# Editing a minibinder against an HTH cro/C1-type protein

The target was an HTH cro/C1-type domain-containing protein from Actinomycetes.

Target sequence: MPRRERPLDPGDSDLLRFATDLRRLREKAGGPSYRAMATRAHYSAASLSEAAGGRRLPTRSLTLAYVRVCGGNLAEWEQRWRRLVSGACPVRRPCC

Starting binder: HHHHLQELSEEEAEAIAEDMIEEAARHGLLDRPDASDAELERFLRRMLSPGTARRELRRQLRALRRAVRRHQREQQEEEQQQ

Every structure here, and every gain, loss or tie in binding, was computed rather than measured.

## 1. p.Gln6Glu + p.Leu64Phe

Predicted binding after p.Gln6Glu + p.Leu64Phe was greatly reduced. The binder's loop residue Gln6 had rested against target His42, while Leu64, in helix 3, had no lasting target contact. The variant added a negative charge and an aromatic ring, but could not be placed reliably on the target, leaving the cause unclear.

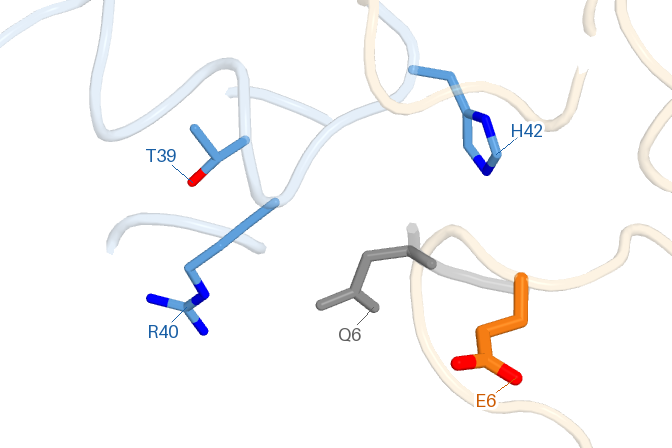
The p.Gln6Glu edit beside target Thr39, Arg40 and His42, with the old side chain gray, the new one orange and target residues blue. These views use one predicted model apiece and draw its polar contacts as dashes; the text counts only contacts that most of the models share.

## 2. p.Asp19Glu + p.Ser49Val

The p.Asp19Glu + p.Ser49Val variant was a much weaker predicted binder than the parent sequence. Asp19, in helix 1, had hydrogen-bonded to target Tyr43 and Thr59. The loop residue Ser49 had bonded to the backbones of target Ala38 and His42. Glutamate may overreach aspartate's partners, and valine lacks serine's hydroxyl, but no dependable pose emerged to test either idea.

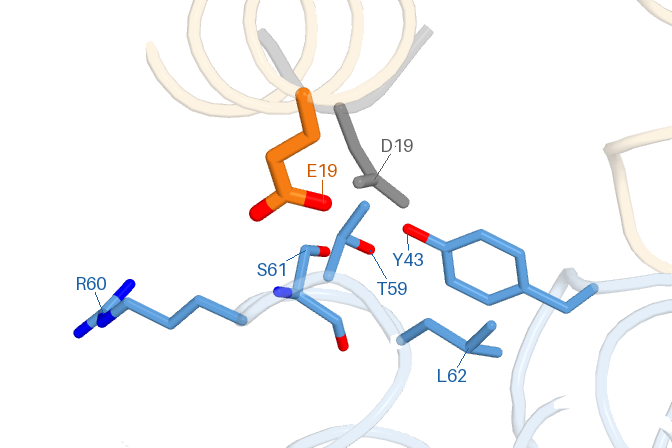
The p.Asp19Glu edit near target Tyr43, Thr59 and Ser61, with the variant laid onto the earlier design's pose.

## 3. p.Gln6Glu + p.Arg46Glu

With p.Gln6Glu + p.Arg46Glu, computed affinity fell. Glu6 only grazed target His42, where glutamine had packed. In helix 2, position 46 kept its backbone hydrogen bond to target Ser44 despite the charge reversal. Looser packing or the more negative surface could have been responsible.

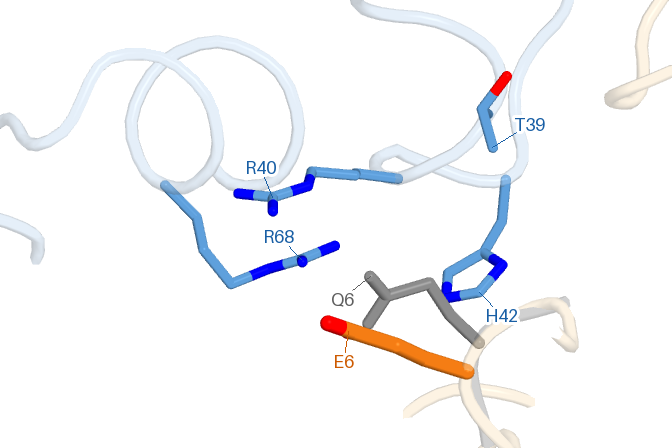
The p.Gln6Glu edit with target Thr39, Arg40, His42 and Arg68.

## 4. p.Met47Arg + p.Ser49Tyr

The p.Met47Arg + p.Ser49Tyr variant was predicted to bind more tightly than the parent sequence. At the end of helix 2, Arg47 kept methionine's backbone bonds to the backbone of target Ser44 and to target Ser47, though not to the Ser44 side chain. Tyr49 gave up serine's bond to target Ala38, but spread across Ala38, Thr39, His42 and Tyr43 and hydrogen-bonded to Thr39. That broader coverage plausibly helped, although neither edit was tested alone. Both were carried forward.

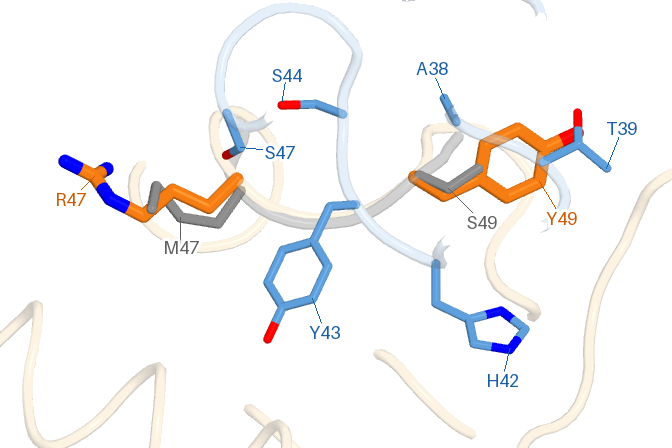
The p.Ser49Tyr and p.Met47Arg edits against target Ala38, Thr39, His42, Tyr43, Ser44 and Ser47.

## 5. p.Asp19Glu + p.Tyr49Ser

Modelled binding after p.Asp19Glu + p.Tyr49Ser dropped sharply, and the complex had no trustworthy arrangement. The edits removed the ring covering target Ala38 and Thr39 and lengthened the acid facing target Tyr43 and Thr59. Glu19 had now appeared in two poor variants with different partners, suggesting that aspartate's short reach mattered.

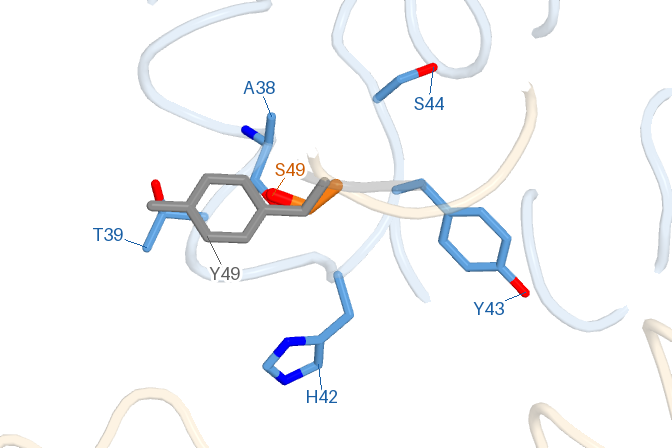
The p.Tyr49Ser edit near target Ala38, Thr39, His42 and Tyr43.

## 6. p.Tyr49Val + p.Thr52Ile

The p.Tyr49Val + p.Thr52Ile variant was a stronger predicted binder than the parent sequence, and replaced it. Val49 lost tyrosine's contacts with target Thr39 and Tyr43, but still packed against Ala38 and His42 and kept the backbone bond to His42. Neither residue at loop position 52 touched the target consistently, so the contacts did not explain the gain. Valine was evidently acceptable at 49, casting more suspicion on Glu19 in variant 2.

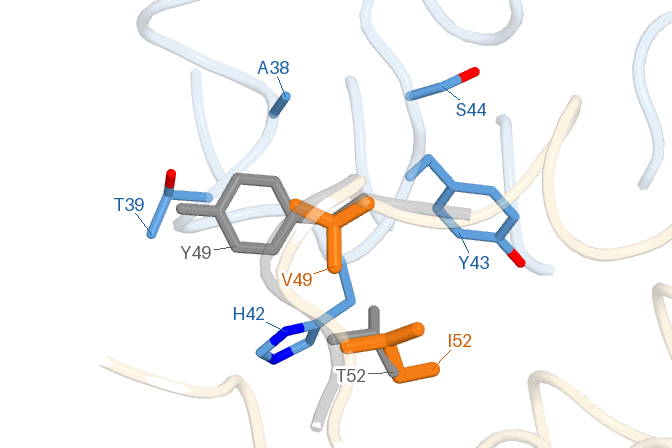
The p.Tyr49Val and p.Thr52Ile edits with target Ala38, Thr39, His42 and Tyr43.

## 7. p.Met20Arg + p.Arg46Met

With p.Met20Arg + p.Arg46Met, predicted affinity fell steeply, and the binder's placement became uncertain. Met20, in helix 1, had only brushed target Tyr43, and Arg46 had bonded to target Ser44 through its backbone, which methionine could also do. The contacts offered little explanation, though a charge at 20 might have disturbed the binder's own packing.

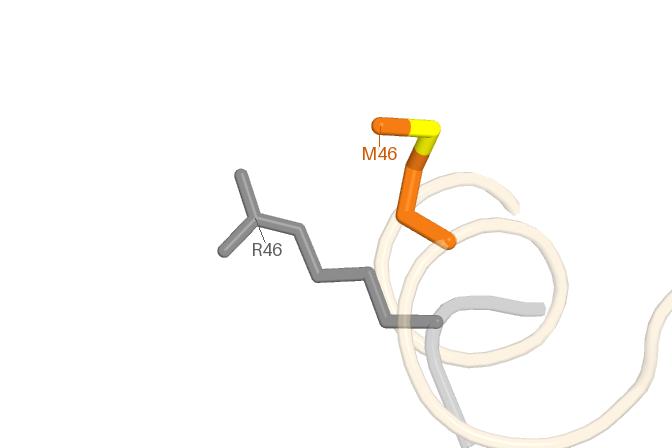
The p.Arg46Met edit, with no target residue close enough to be drawn.

## 8. p.Glu7Ser + p.Arg26Pro

The p.Glu7Ser + p.Arg26Pro variant was expected to bind far less tightly than the parent sequence, and yielded no convincing complex. The loop residue Glu7 had made only glancing contact with target His42. Arg26 had hydrogen-bonded to the backbone of target Leu57, despite lying near the like-charged Arg56. Proline cannot donate that bond and may also have distorted helix 1.

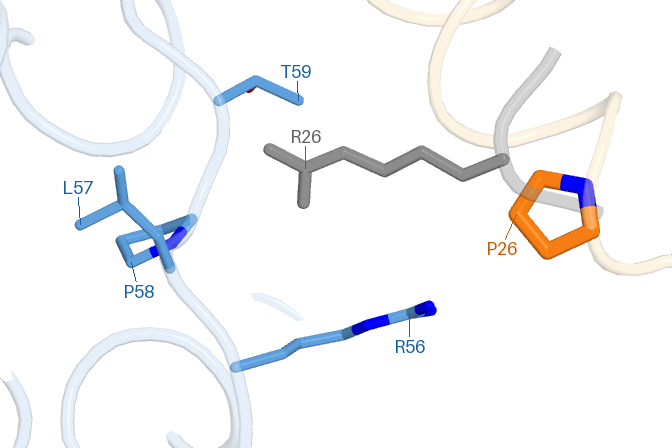
The p.Arg26Pro edit near target Arg56, Leu57, Pro58 and Thr59.

## 9. p.Ala15Val + p.Met20Arg

Computed binding after p.Ala15Val + p.Met20Arg was much reduced, with no reliable pose. These helix 1 positions had lightly touched target Ser61 and Tyr43, respectively. Valine suits helices less well than alanine, but the recurrence of Arg20 in a poor variant also pointed to trouble with a charge there.

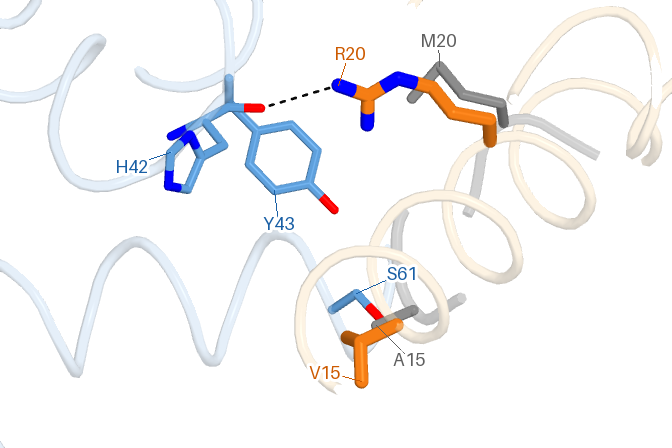
The p.Met20Arg and p.Ala15Val edits with target His42, Tyr43 and Ser61.

## 10. p.Gln6Glu + p.Arg26Glu

The p.Gln6Glu + p.Arg26Glu variant was a far weaker predicted binder than the parent sequence. Glu6 preserved the packing against target Thr39 and the hydrogen bond to His42 that glutamine made in this parent. Glu26 turned the charge conflict with target Arg56 into a salt bridge, but lost the bond to the Leu57 backbone, and binder Glu22 came away from target Thr59. Those contacts may have been worth more than the charge pairing, though Glu6 could have contributed too.

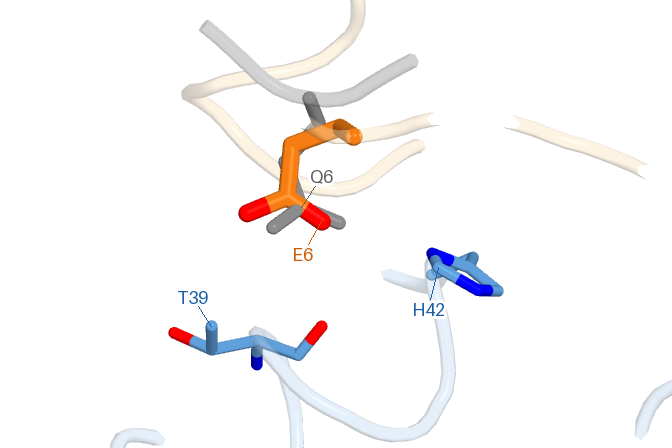
The p.Gln6Glu edit beside target Thr39 and His42.

## 11. p.Arg26Lys + p.Leu48Val

With p.Arg26Lys + p.Leu48Val, modelled affinity plunged and the pose was unresolved. Lysine kept the positive charge but lacked the branched, hydrogen-donating tip with which arginine had reached the target's Leu57 backbone. The loop residue Leu48 had only skimmed target His42, Tyr43 and Ser44, although valine might have changed the loop's shape.

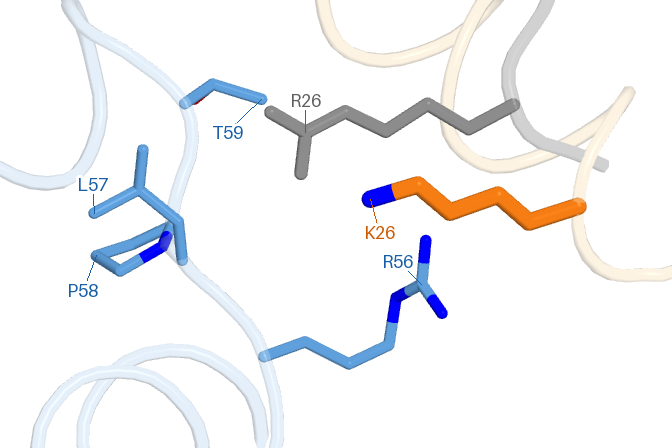
The p.Arg26Lys edit near target Arg56, Leu57, Pro58 and Thr59.

## 12. p.Leu48Thr + p.Val49Gln

The p.Leu48Thr + p.Val49Gln variant was predicted to bind much less tightly than the parent sequence. Two hydrophobic loop residues became polar, including the valine that had sat against target Ala38 and His42. No credible pose was found. As in variant 11, losing Leu48 may have cost more than its light contacts implied.

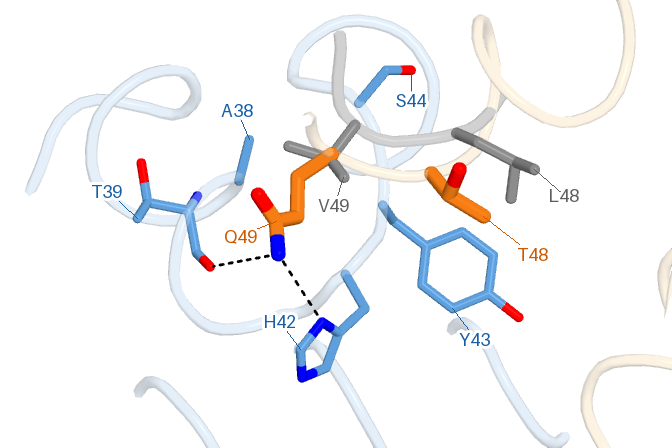
The p.Val49Gln and p.Leu48Thr edits with target Ala38, His42, Tyr43 and Ser44.

## 13. p.Glu23Gln + p.His27Asn

Predicted binding after p.Glu23Gln + p.His27Asn improved, and both helix 1 edits joined the parent sequence. Gln23 packed against target Thr59 as glutamate had; the starting design's salt bridge from Glu23 to target Arg56 was already absent in the parent. Asn27 lost histidine's faint contact with Arg56, and binder Ile16 stopped packing against target Tyr43. These changes did not explain the gain, though a neutral residue may be easier to tuck against Thr59.

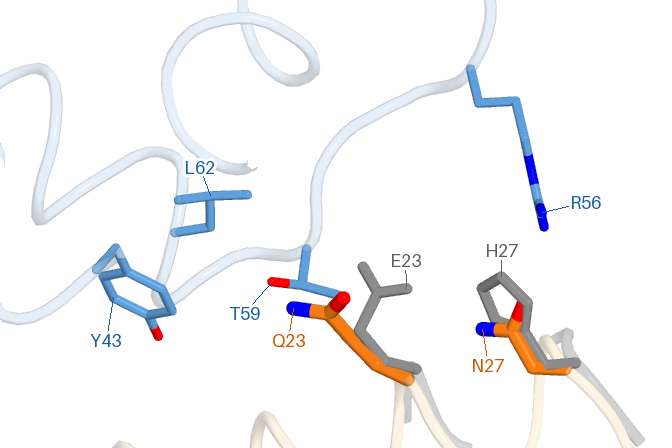
The p.Glu23Gln and p.His27Asn edits near target Tyr43, Arg56, Thr59 and Leu62.

## 14. p.Arg47His + p.Val49Leu

The p.Arg47His + p.Val49Leu variant was a much weaker computed binder than the parent sequence. His47 retained the backbone bonds to target Ser44 and Ser47. Leu49 kept valine's contacts and also reached target Thr39. Nothing here accounted for the loss, and simple crowding seemed unlikely because the larger tyrosine had been accommodated at 49.

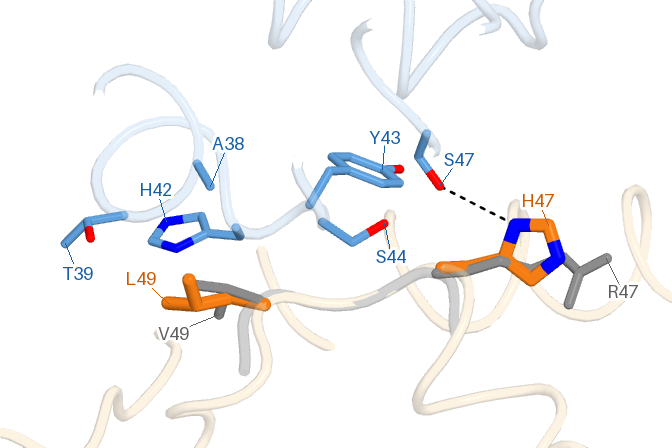
The p.Val49Leu and p.Arg47His edits against target Ala38, Thr39, His42, Ser44 and Ser47.

## 15. p.Asp19Tyr + p.Arg47Phe

With p.Asp19Tyr + p.Arg47Phe, expected affinity fell heavily, and the binder could not be docked with confidence. Asp19 had nestled among target Tyr43, Thr59 and Ser61, hydrogen-bonding to the first two. A ring probably fitted that polar site poorly. Arg47 had bonded to the target through its backbone, but phenylalanine could not be cleared of blame.

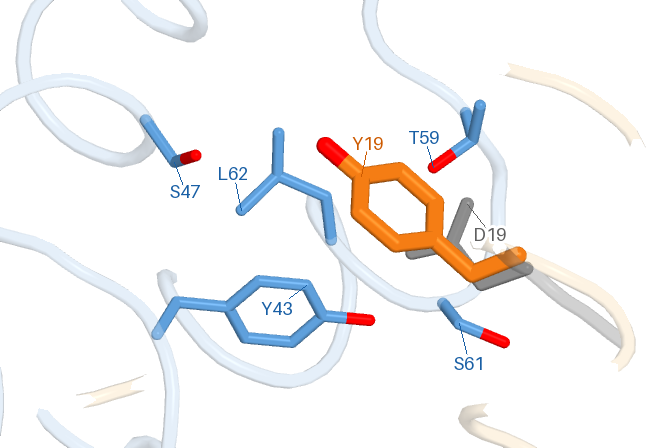
The p.Asp19Tyr edit near target Tyr43, Thr59 and Ser61, with the variant laid onto the earlier design's pose.

## 16. p.Gln23Glu + p.Val49Gly

The p.Gln23Glu + p.Val49Gly variant was modelled to bind far less tightly than the parent sequence. Glu23 traded packing against target Thr59 for a salt bridge with Arg56. Gly49 kept the backbone bond to target His42 but had no side chain to pack, and binder Pro50 met target Ala38 instead. Binder Glu12 also lost its bond to His42, and Asp19 its packing against Tyr43. The salt bridge apparently could not offset these losses.

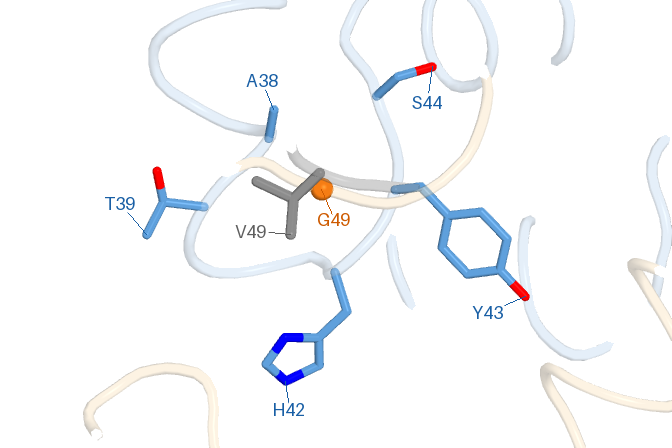
The p.Val49Gly edit with target Ala38, Thr39, His42 and Tyr43.

## 17. p.Gln6Phe + p.Gln23Lys

Predicted binding after p.Gln6Phe + p.Gln23Lys was severely reduced, and the binder shifted on the target. Phe6 still leaned on target Thr39 but could not make glutamine's hydrogen bonds to His42 and the Thr39 backbone. Lys23 only grazed target Thr59 and Leu62, and its charge may have been unwelcome near Arg56.

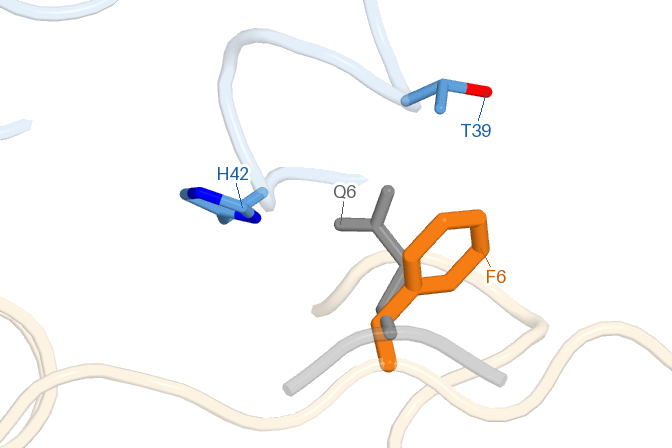
The p.Gln6Phe edit beside target Thr39 and His42.

## 18. p.Arg46Ala + p.Arg47Ile

The p.Arg46Ala + p.Arg47Ile variant was about level with the parent sequence in predicted binding, and was not kept. The backbone bonds to target Ser44 and Ser47 survived, while Ile47 added packing against Tyr43 and another bond to Ser44. Losing both arginines at no evident cost suggested that this stretch worked mainly through its backbone.

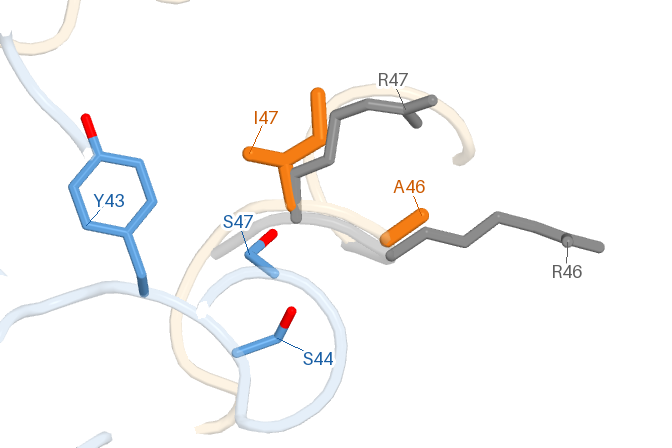
The p.Arg47Ile and p.Arg46Ala edits near target Tyr43, Ser44 and Ser47.

## What the predictions favored

The best design was variant 13, whose predicted binding was far better than the start's, with a confidently modelled interface. It carried p.Glu23Gln + p.His27Asn + p.Met47Arg + p.Ser49Val + p.Thr52Ile.

Final binder: HHHHLQELSEEEAEAIAEDMIEQAARNGLLDRPDASDAELERFLRRRLVPGIARRELRRQLRALRRAVRRHQREQQEEEQQQ

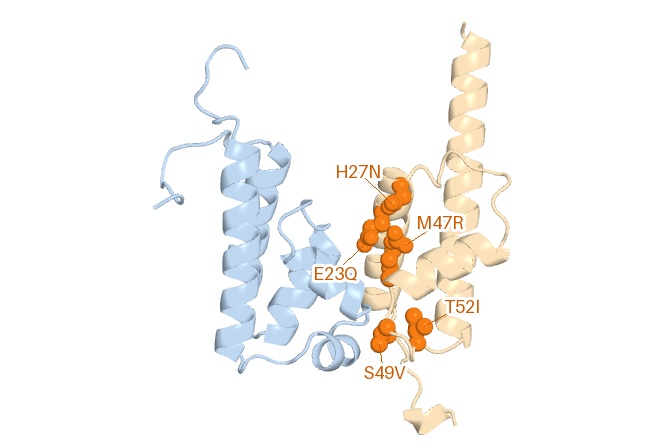
The whole final complex, with the target pale blue, the binder pale orange and side chains that differ from the start as orange spheres.

Because edits came in pairs, preferences at single positions remained inferences. Along binder helix 1, the predictions favored a short acid, Asp19, bonding to target Tyr43 and Thr59. Glu22 and a neutral Gln23 packed against Thr59, and Arg26 reached the target's Leu57 backbone.

Around target His42, they favored the binder's Gln6 and Glu12 for hydrogen bonds and Leu8 for packing. Binder position 49 did well with valine or tyrosine covering target Ala38 and His42 while its backbone bonded to His42. Positions 46 and 47 supplied backbone bonds to target Ser44 and Ser47, and accepted some, though not necessarily all, side-chain changes.

The changes to avoid, judging by the variants that contained them, were enlarging Asp19, putting arginine at 20, replacing Gln6, Arg26 or Leu48, and stripping the side chain from 49. Salt bridges to target Arg56 brought no net predicted benefit in variants that gave up packing and hydrogen bonds.